Mutating an antibody Fv against an archaeal PRC-barrel protein

The target was a PRC-barrel domain-containing protein from Archaea, possibly a single domain of it: MVKRLTNLTGIEIYTEDGCRVGELEDIVIDPENGKILGILIPKPSKKFLKRTNLDTESKIMLPYAAIKSIGDIVLVKNVVLGVKS

The starting design was an antibody Fv: VH: QVQLQQSGPDVVRPGVSVKISCKGSGYTFTRYYMHWVKQSHAKSLEWIGVINPKDGETKYNQKFKGKAAITVDKSSSTAYLELARLTSEDSAIYYCASQQALEPMFYWGQGTSVTVSS VL: DIVLTQSPATLSVTPGDSVSLSCRASQTDQNILHWYQQKSHESPRLLIKYANMRASGIPSRFSGSGSGTDFTLSINSVETEDFGMYFCQQYDYDSTTFGAGTKLELK

Computed backbone of the complex, before any changes:
């Protein structure tokens, strides 16, 4: 199935183990070669920020390599080992 | 400037244990996961495990369960690797490496050589 | 358990040559893969993160590509400071592993 990039805005993002990350805002592309670098999440969930020890003020980029699947939601791999809470 | 400073080299007899330290500076210690990595004489790298300094939670490579114990002292911004019941196969260089979420292991200590005399 | 197979084991080159180093993952799922350089008597240094993103301070002659199971580190116009070991690393669900490395050496 082919998906248009603009149809992905607002889609919910979850980790493989079910932690909500946030909503996809945009796709980041390297303008020099056109490769997709990642997806932008403007307001990561508080649960995700606490789990990852990230700064609560930051928009985050999930690297494209972390995306496991795109369907009704975006499913991402865990990018930090040992994170549980 | 971020720095991971490891303890000096150890030469030990078989059967004893050793405890290696890794002191972090120039960053908020509890915001970075701390990994330990073994480099054997074959120059291969093996991941030992990781600790979240915020809560002390650990995860280990199954190969090192029962061999390695990872701890932290938040007040001194120091992580520790303890290796038990040493054999000649434990002779290696041991690195600490810090990882912020969404990033790989970016900051590495200088390495600590452990030599188990036969 | 994931196995990372790096090839070749040794790559002998003259400065100015361009080279490609291979890393193949045994797992068929999408792999999170990083590349490290280790010069003699030094700690590993992050070169490429997430298959294709240069780490801070890494010269543009280094680039990464690949996805899935096949990954490549490319070095355009090798410089004398580039000799050393190159390791790939992947993250699995609850662990991480390293490849055995490729030695880049002067011909």
């Amino acid at each position: 199935m082919v998906k248009r990039l603009t149809n992905l805005t607002g889609i919910e993002i979850y980790t493989e183990d079910g932690c909500r990350v946030g909503e996809l805002e945009d796709i980041v592309i390297d303008p020099e070669n056109g490769k997709i670098l990642g997806i932008l999440i403007p307001k990561p969930s508080k649960k995700f920020l606490k789990r990852t020890n990230l700064d609560t003020e930051s928009k985050i980029m999930l690297p494209y390599a972390a995306i496991k699947s795109i369907g009704d939601i975006v499913l991402v791999k865990n990018v930090v080992l040992g994170v549980k809470s | 400037q971020v720095q991971l400073q490891q303890s000096g080299p150890d030469v030990v007899r078989p059967g004893v244990s050793v405890k290696i330290s890794c002191k972090g500076s120039g960053y908020t210690f509890t915001r970075y996961y701390m990994h330990w990595v073994k480099q054997s004489h074959a120059k291969s790298l093996e991941w030992i495990g990781v600790i979240n300094p915020k809560d002390g939670e650990t995860k280990y490579n199954q190969k090192f369960k029962g061999k390695a114990a990872i701890t932290v002292d938040k007040s001194s911004s120091t992580a520790y690797l303890e290796l038990a019941r040493l054999t000649s196969e434990d002779s290696a260089i041991y690195y600490c490496a810090s990882q912020q979420a969404l990033e790989p292991m970016f900051y590495w200590g200088q390495g600590t050589s452990v030599t188990v005399s036969s | 358990d994931i196995v990372l197979t790096q090839s070749p084991a040794t790559l002998s080159v003259t400065p100015g040559d361009s080279v490609s180093l291979s890393c193949r993952a045994s797992q068929t799922d999408q792999n999170i893969l990083h590349w490290y350089q280790q010069k003699s008597h030094e700690s590993p240094r992050l070169l490429i993160k997430y298959a294709n993103m240069r780490a801070s301070g890494i010269p543009s002659r280094f680039s990464g590509s690949g996805s899935g199971t096949d990954f490549t580190l490319s070095i355009n116009s090798v410089e004398t400071e580039d000799f050393g070991m190159y390791f790939c690393q992947q993250y699995d669900y609850d662990s991480t592993t390293f490849g055995a490395g490729t030695k880049l050496e002067l011909k």

All structures and binding effects described here were inferred by computation, and none was observed experimentally. Numbering is sequential along each chain. Binder residues are marked VH or VL, and unmarked residues belong to the target.

At the start, VH R31 formed a salt bridge with D55, VH Y33 lay against V80 and V83, and VH L102 reached I60, L62 and V79. VL Y50 rested on P63 and A65, while VL Y91 and VL T96 met L81. Each new design was compared with the parent, the best design up to that point.

The first design changed L to I at VL position 33 and N to Q at VL position 52. The leucine had no stable target contact, and the asparagine only grazed K35 and L37. The pair was predicted to be beneficial and became the parent. VL Q52 hydrogen-bonded to the backbone of I36, probably thanks to its extra methylene, while VL I33 stayed off the target. That points to the glutamine, though it was not tested alone.

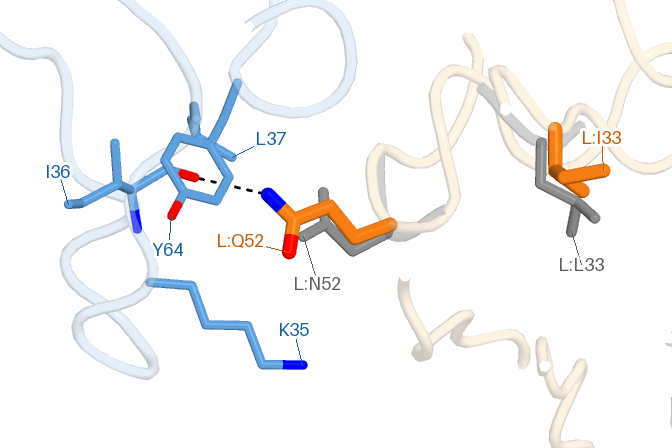
VL N52Q and VL L33I near target K35, I36 and L37, with old side chains gray, new ones orange and target residues blue. Here and below, any dashes link polar atoms that lie close in one sampled model; the text counts only contacts that most of the models share.

Next came A to Q at VH position 101, which sat against T52 and L54, and Y to S at VL position 91, which lay on L81. This design was predicted to bind more weakly. VH Q101 kept L54 but lost T52, and VL S91 merely brushed V79. Either a poorer fit of the longer glutamine or the loss of the ring could be responsible.

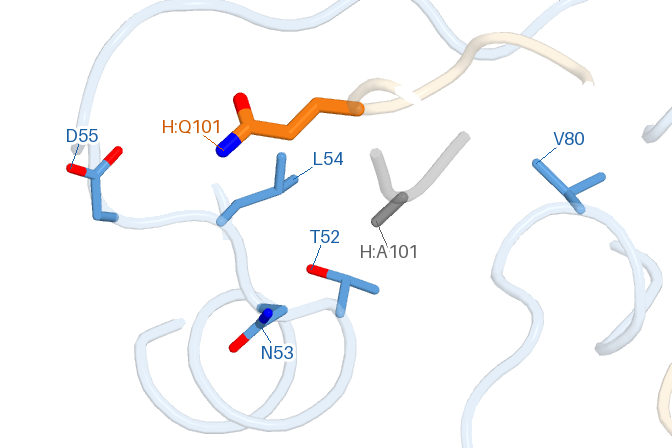
VH A101Q with target T52, N53, L54, D55 and V80.

Y to N at VL position 93 was paired with T to F at VL position 96. The tyrosine had leaned on N78 and K84, the threonine on L81. The predicted effect was neutral. VL N93 only skimmed N78 and VL F96 found no lasting partner, suggesting that the original contacts contributed little.

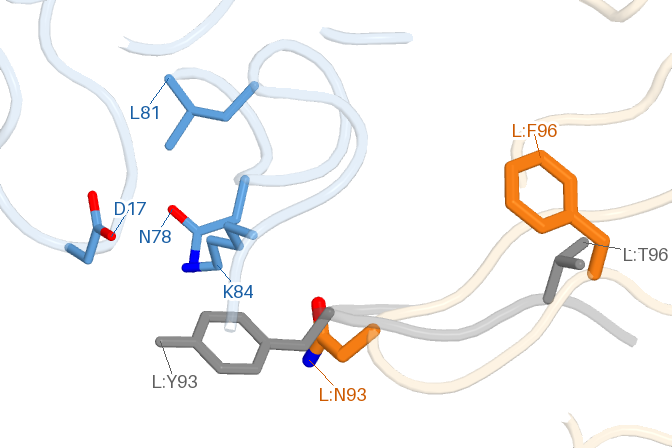
VL Y93N and VL T96F with target D17, N78, L81 and K84.

Another design changed I to Q at VL position 32, in contact with A65, A66 and K77, and S to N at VL position 95, at the fringe of L81. By the model, it was far less likely to bind, and no reliable complex emerged. A polar amide may be a poor match for the two alanines, although the mutations were not separated.

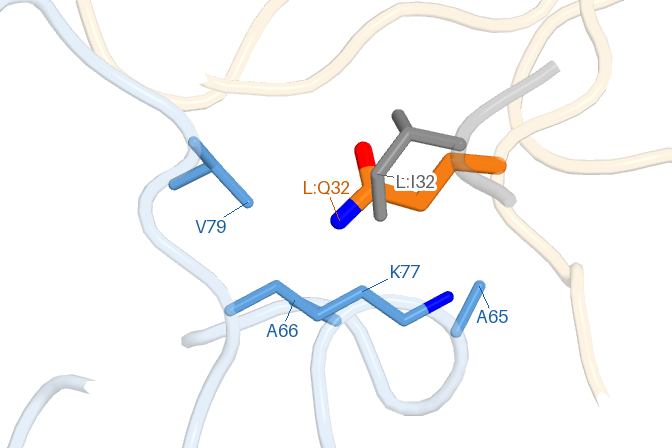
VL I32Q with target A65, A66, K77 and V79.

Three mutations followed: Y to F at VH position 33, L to M at VH position 102 and D to E at VL position 29. The tyrosine hydrogen-bonded to the R51 backbone and touched N53, V80 and V83. The leucine met I60 and L62, and the aspartate paired with K68 while lying near the like-charged E16. Predicted binding was essentially unchanged. VH F33 lost the hydrogen bond but covered T52, N53, V80 and G82, VH M102 reached F48, I60 and V79, and VL E29 hardly met K68. Preserving nonpolar bulk at the VH sites may have been enough.

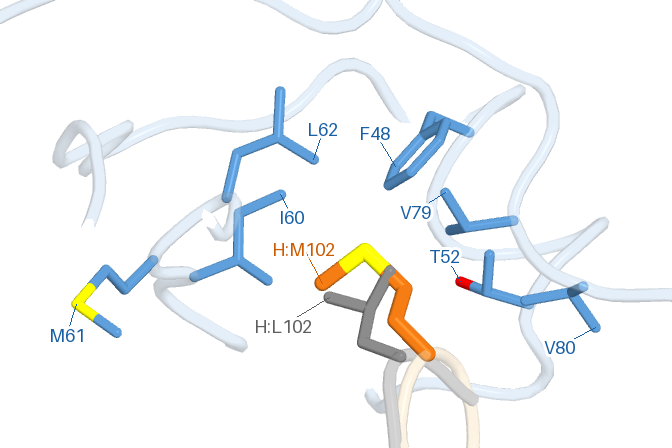
VH L102M with target F48, T52, I60, L62 and V79.

Q to P at VL position 30 came with D to N at VL position 94. The glutamine hydrogen-bonded to the A65 backbone and, through its own backbone, to K77, while the aspartate grazed L81. The pair was expected neither to help nor to hurt. VL P30 kept the bond to K77 and VL N94 still grazed L81, so the bond to A65 appeared dispensable.

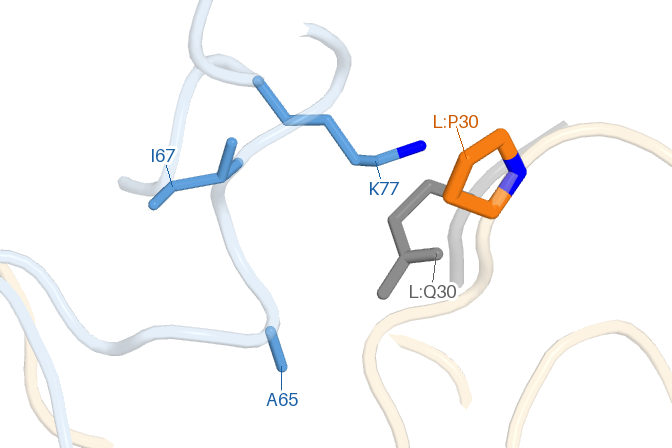
VL Q30P with target A65, I67 and K77.

The next design changed R to Y at VH position 31, Y to G at VH position 33 and D to S at VL position 29. These residues had supplied the salt bridge to D55, the ring against V80 and V83, and the salt bridge to K68, respectively. Binding was predicted to be much weaker, with no dependable placement on the target. Glycine, unlike phenylalanine, leaves nothing to cover the valines, but the lost charges could also have mattered.

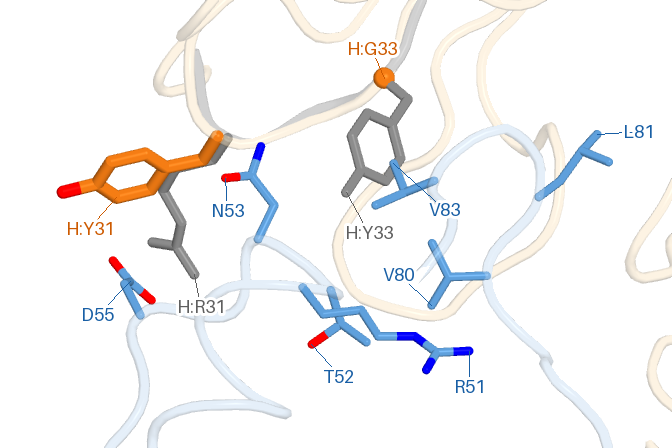
VH Y33G and VH R31Y laid onto the parent's pose, near target R51, D55, V80 and V83.

In VL, Y to L at position 50 was combined with S to F at position 95 and T to W at position 96. The tyrosine rested on P63 and A65, and the other two bordered L81. The set was predicted to be strongly deleterious, and the model could not place the binder with confidence. Aromatic rings stack well on proline, so leucine may have fitted less well. The two added rings might also have crowded the interface.

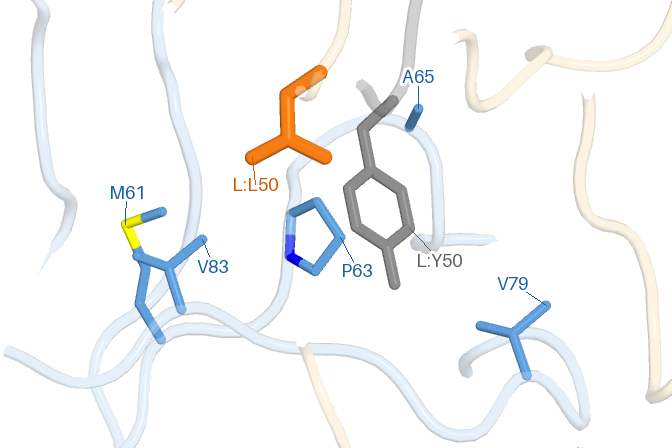
VL Y50L with target M61, P63 and A65.

Y to W at VH position 33, the ring beside V80 and V83, was tried with D to S at VL position 29, the partner of K68. This was predicted to be neutral. VH W33 spread over T52, L81, G82 and V83, while VL S29 left the target and VL Q52 lost its bond to I36. Since the serine was tolerated here, the VH mutations were the likelier cause of the loss in the design with VH G33.

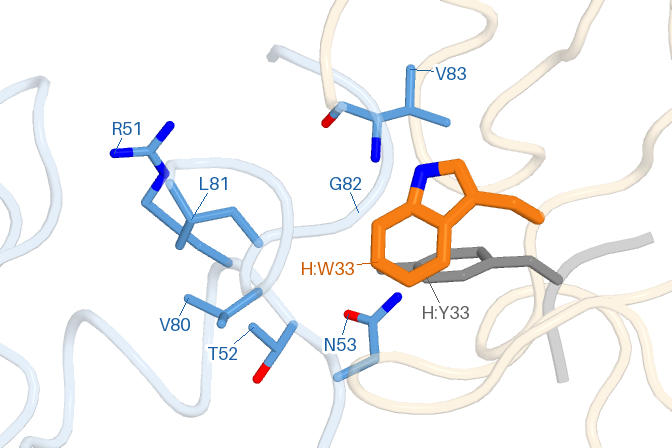
VH Y33W with target R51, T52, V80, L81, G82 and V83.

Then I to W at VL position 32 joined Y to S at VL position 93, replacing side chains that touched A65, A66 and K77, and N78 and K84, respectively. The change was expected to hurt. VL W32 added contacts with P63 and V79, but VL Q30 and VL Q52 lost their hydrogen bonds to K77 and I36, and VL S93 made only glancing contacts. The bulky indole may have displaced neighboring loops.

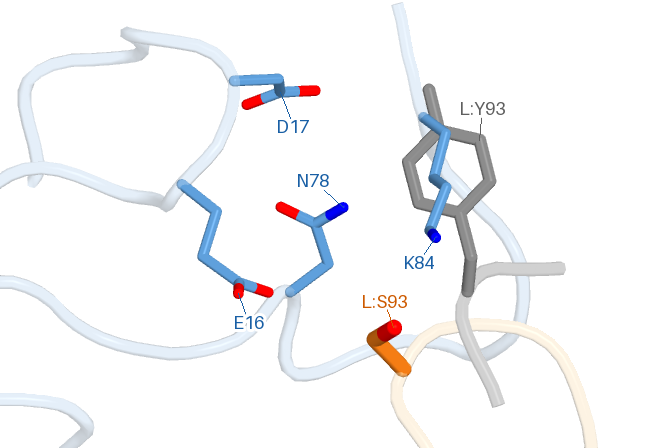
VL Y93S with target E16, D17, N78 and K84.

A further design changed E to Y at VH position 57, Y to T at VL position 93 and S to N at VL position 95. The glutamate had no consistent partner, the tyrosine lay on N78 and K84, and the serine grazed L81. Predicted to bind more tightly, it became the parent. VH Y57 settled on V83 and K84, and VL T93 touched G82 and V83 and hydrogen-bonded to the G82 backbone. A better grip on the target's C-terminal tail probably explained the gain. VL N95 made no stable contact, and its acceptance here cast more suspicion on VL Q32 in the earlier pairing.

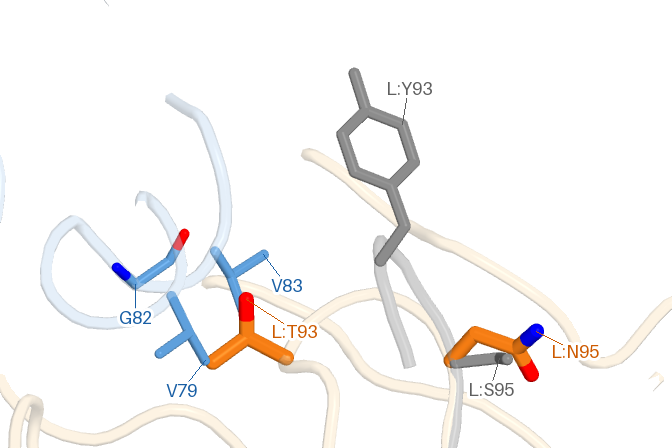
VL Y93T and VL S95N near target V79, G82 and V83, with the old binder laid onto the new pose.

On this parent, D to Y at VH position 55, which touched S85, accompanied Y to L at VL position 50, over P63 and A65. The model made binding far less likely and gave no trustworthy pose. VL L50 was common to this loss and an earlier one, which implicated the missing ring without clearing VH Y55.

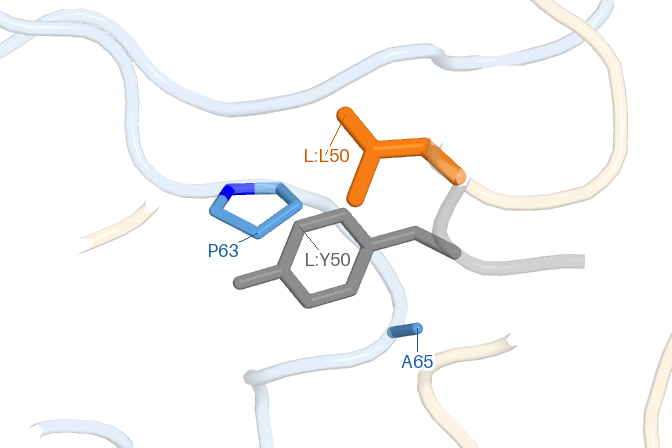
VL Y50L with target P63 and A65.

N to I at VH position 52 was combined with Y to E at VL position 91. The asparagine lightly touched N53, V83 and S85, and the tyrosine now lay on V79. These mutations were expected to help, and both were carried forward. VH I52 packed against V83 and K84, plausibly extending the nonpolar cover of the tail. The salt bridge with D55 passed from VH R31 to VH K54. VL E91 still touched V79, and its contacts revealed no advantage for the charge.

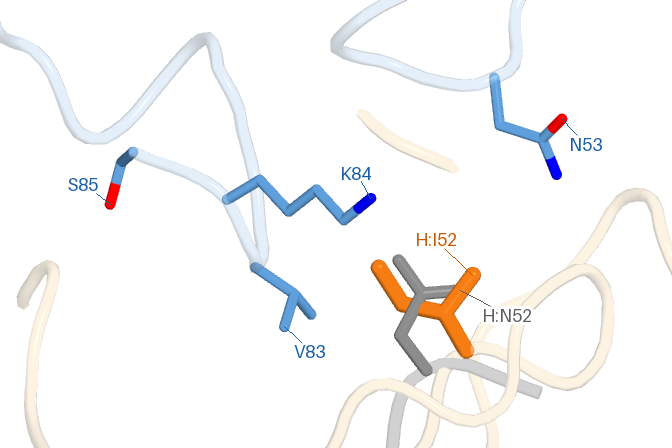
VH N52I with target N53, V83, K84 and S85.

Next were Y to K at VH position 32, which skimmed N53, and V to A at VH position 50, which touched V83. Weaker binding was predicted. Neither new residue held a target contact, and VH Y33 also lost V83. Alanine was perhaps too short to support the packing around that valine.

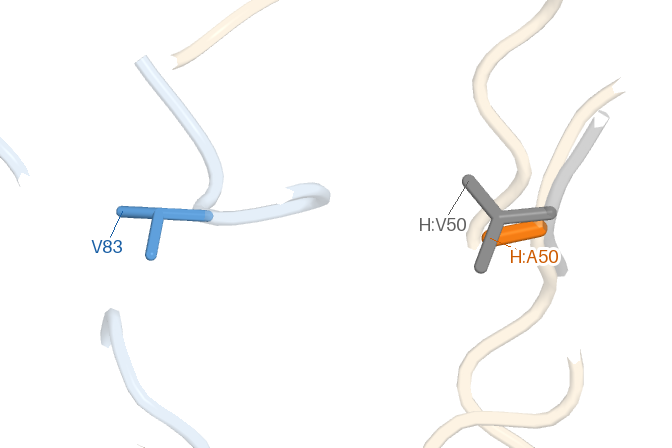
VH V50A with target V83.

V to W at VH position 50, against V83, was then tested with T to M at VL position 93, by now against N78, V79 and S85. This was predicted to be highly deleterious. VH W50 had no persistent contact, VH Y33 and VH I52 both lost V83, and VL M93 only brushed V80, L81 and G82. The larger side chains may have pushed the tail out of place.

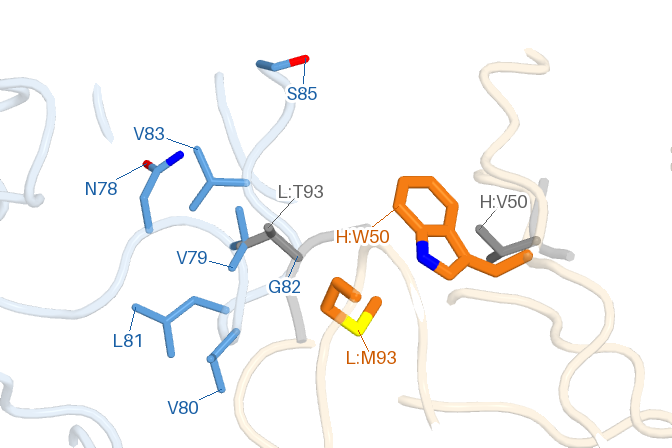
VL T93M and VH V50W with target N78 through V83 and S85.

A to N at VH position 101 came with Q to L at VL position 52. The alanine sat against T52 and L54, while the glutamine bonded to the I36 backbone and touched L37. The design was predicted to bind much more weakly. Like glutamine before it, VH N101 kept L54 but lost T52, hinting at a site too snug for an amide. VL L52, whose side chain cannot hydrogen-bond, only grazed K35.

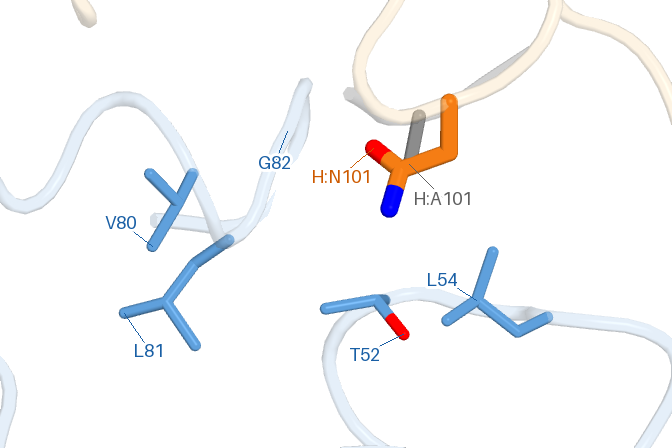
VH A101N with target T52, L54, V80, L81 and G82.

Y to D at VL position 50 was paired with R to I at VL position 54. The tyrosine covered P63 and A65, and the arginine formed a salt bridge with E32. The pair was expected to hurt greatly, and no credible complex was found. Aspartate would put a charge on a nonpolar patch without replacing the ring, and isoleucine cannot pair with E32. Either could account for the result.

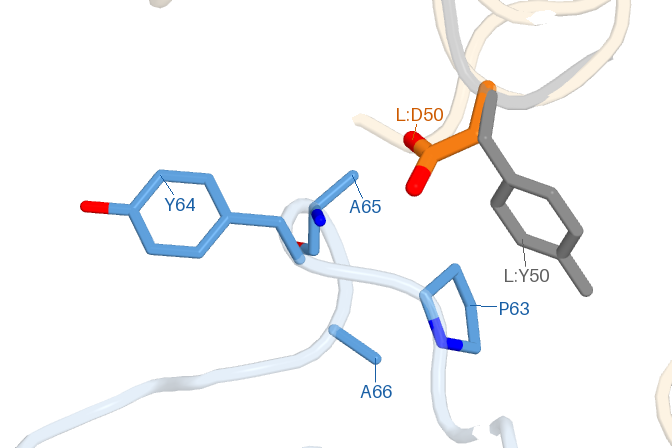
VL Y50D laid onto the parent's pose, with target P63, Y64, A65 and A66.

The best design overall carried VH N52I and E57Y with VL L33I, N52Q, Y91E, Y93T and S95N. It was predicted to bind far more tightly than the start, with moderate confidence in the modelled interface. Its sequence was: VH: QVQLQQSGPDVVRPGVSVKISCKGSGYTFTRYYMHWVKQSHAKSLEWIGVIIPKDGYTKYNQKFKGKAAITVDKSSSTAYLELARLTSEDSAIYYCASQQALEPMFYWGQGTSVTVSS VL: DIVLTQSPATLSVTPGDSVSLSCRASQTDQNIIHWYQQKSHESPRLLIKYAQMRASGIPSRFSGSGSGTDFTLSINSVETEDFGMYFCQQEDTDNTTFGAGTKLELK

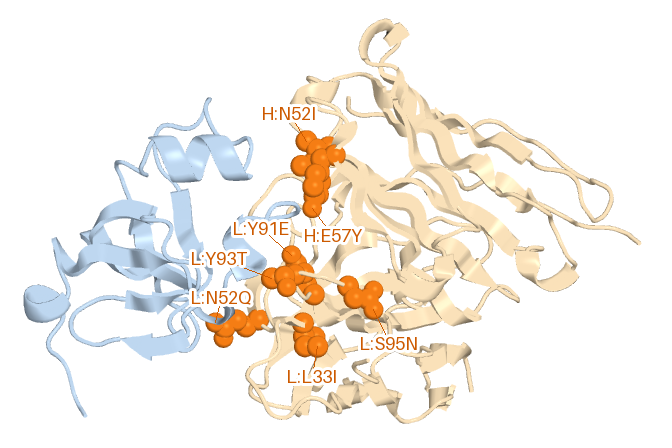
The final complex, with the target pale blue, the binder pale orange and side chains that differ from the start as orange spheres.

Because mutations came in groups, the preferences at single positions remain inferences. The predictions favored nonpolar cover of the tail at V83 and K84, using an aromatic ring at VH 33, valine at VH 50, isoleucine at VH 52 and tyrosine at VH 57, with a compact threonine nearby at VL 93. They favored alanine at VH 101 against T52 and L54, and leucine or methionine at VH 102 against the hydrophobic patch around I60. In VL, they favored tyrosine at 50 over P63 and A65, isoleucine at 32 near V79, and glutamine at 52 to reach the I36 backbone. VL 29, 30 and 94 were more forgiving. They argued against removing the ring at VH 33 or VL 50, placing amides at VH 101 or VL 32, shrinking VH 50, and putting tryptophan at VH 50 or VL 32.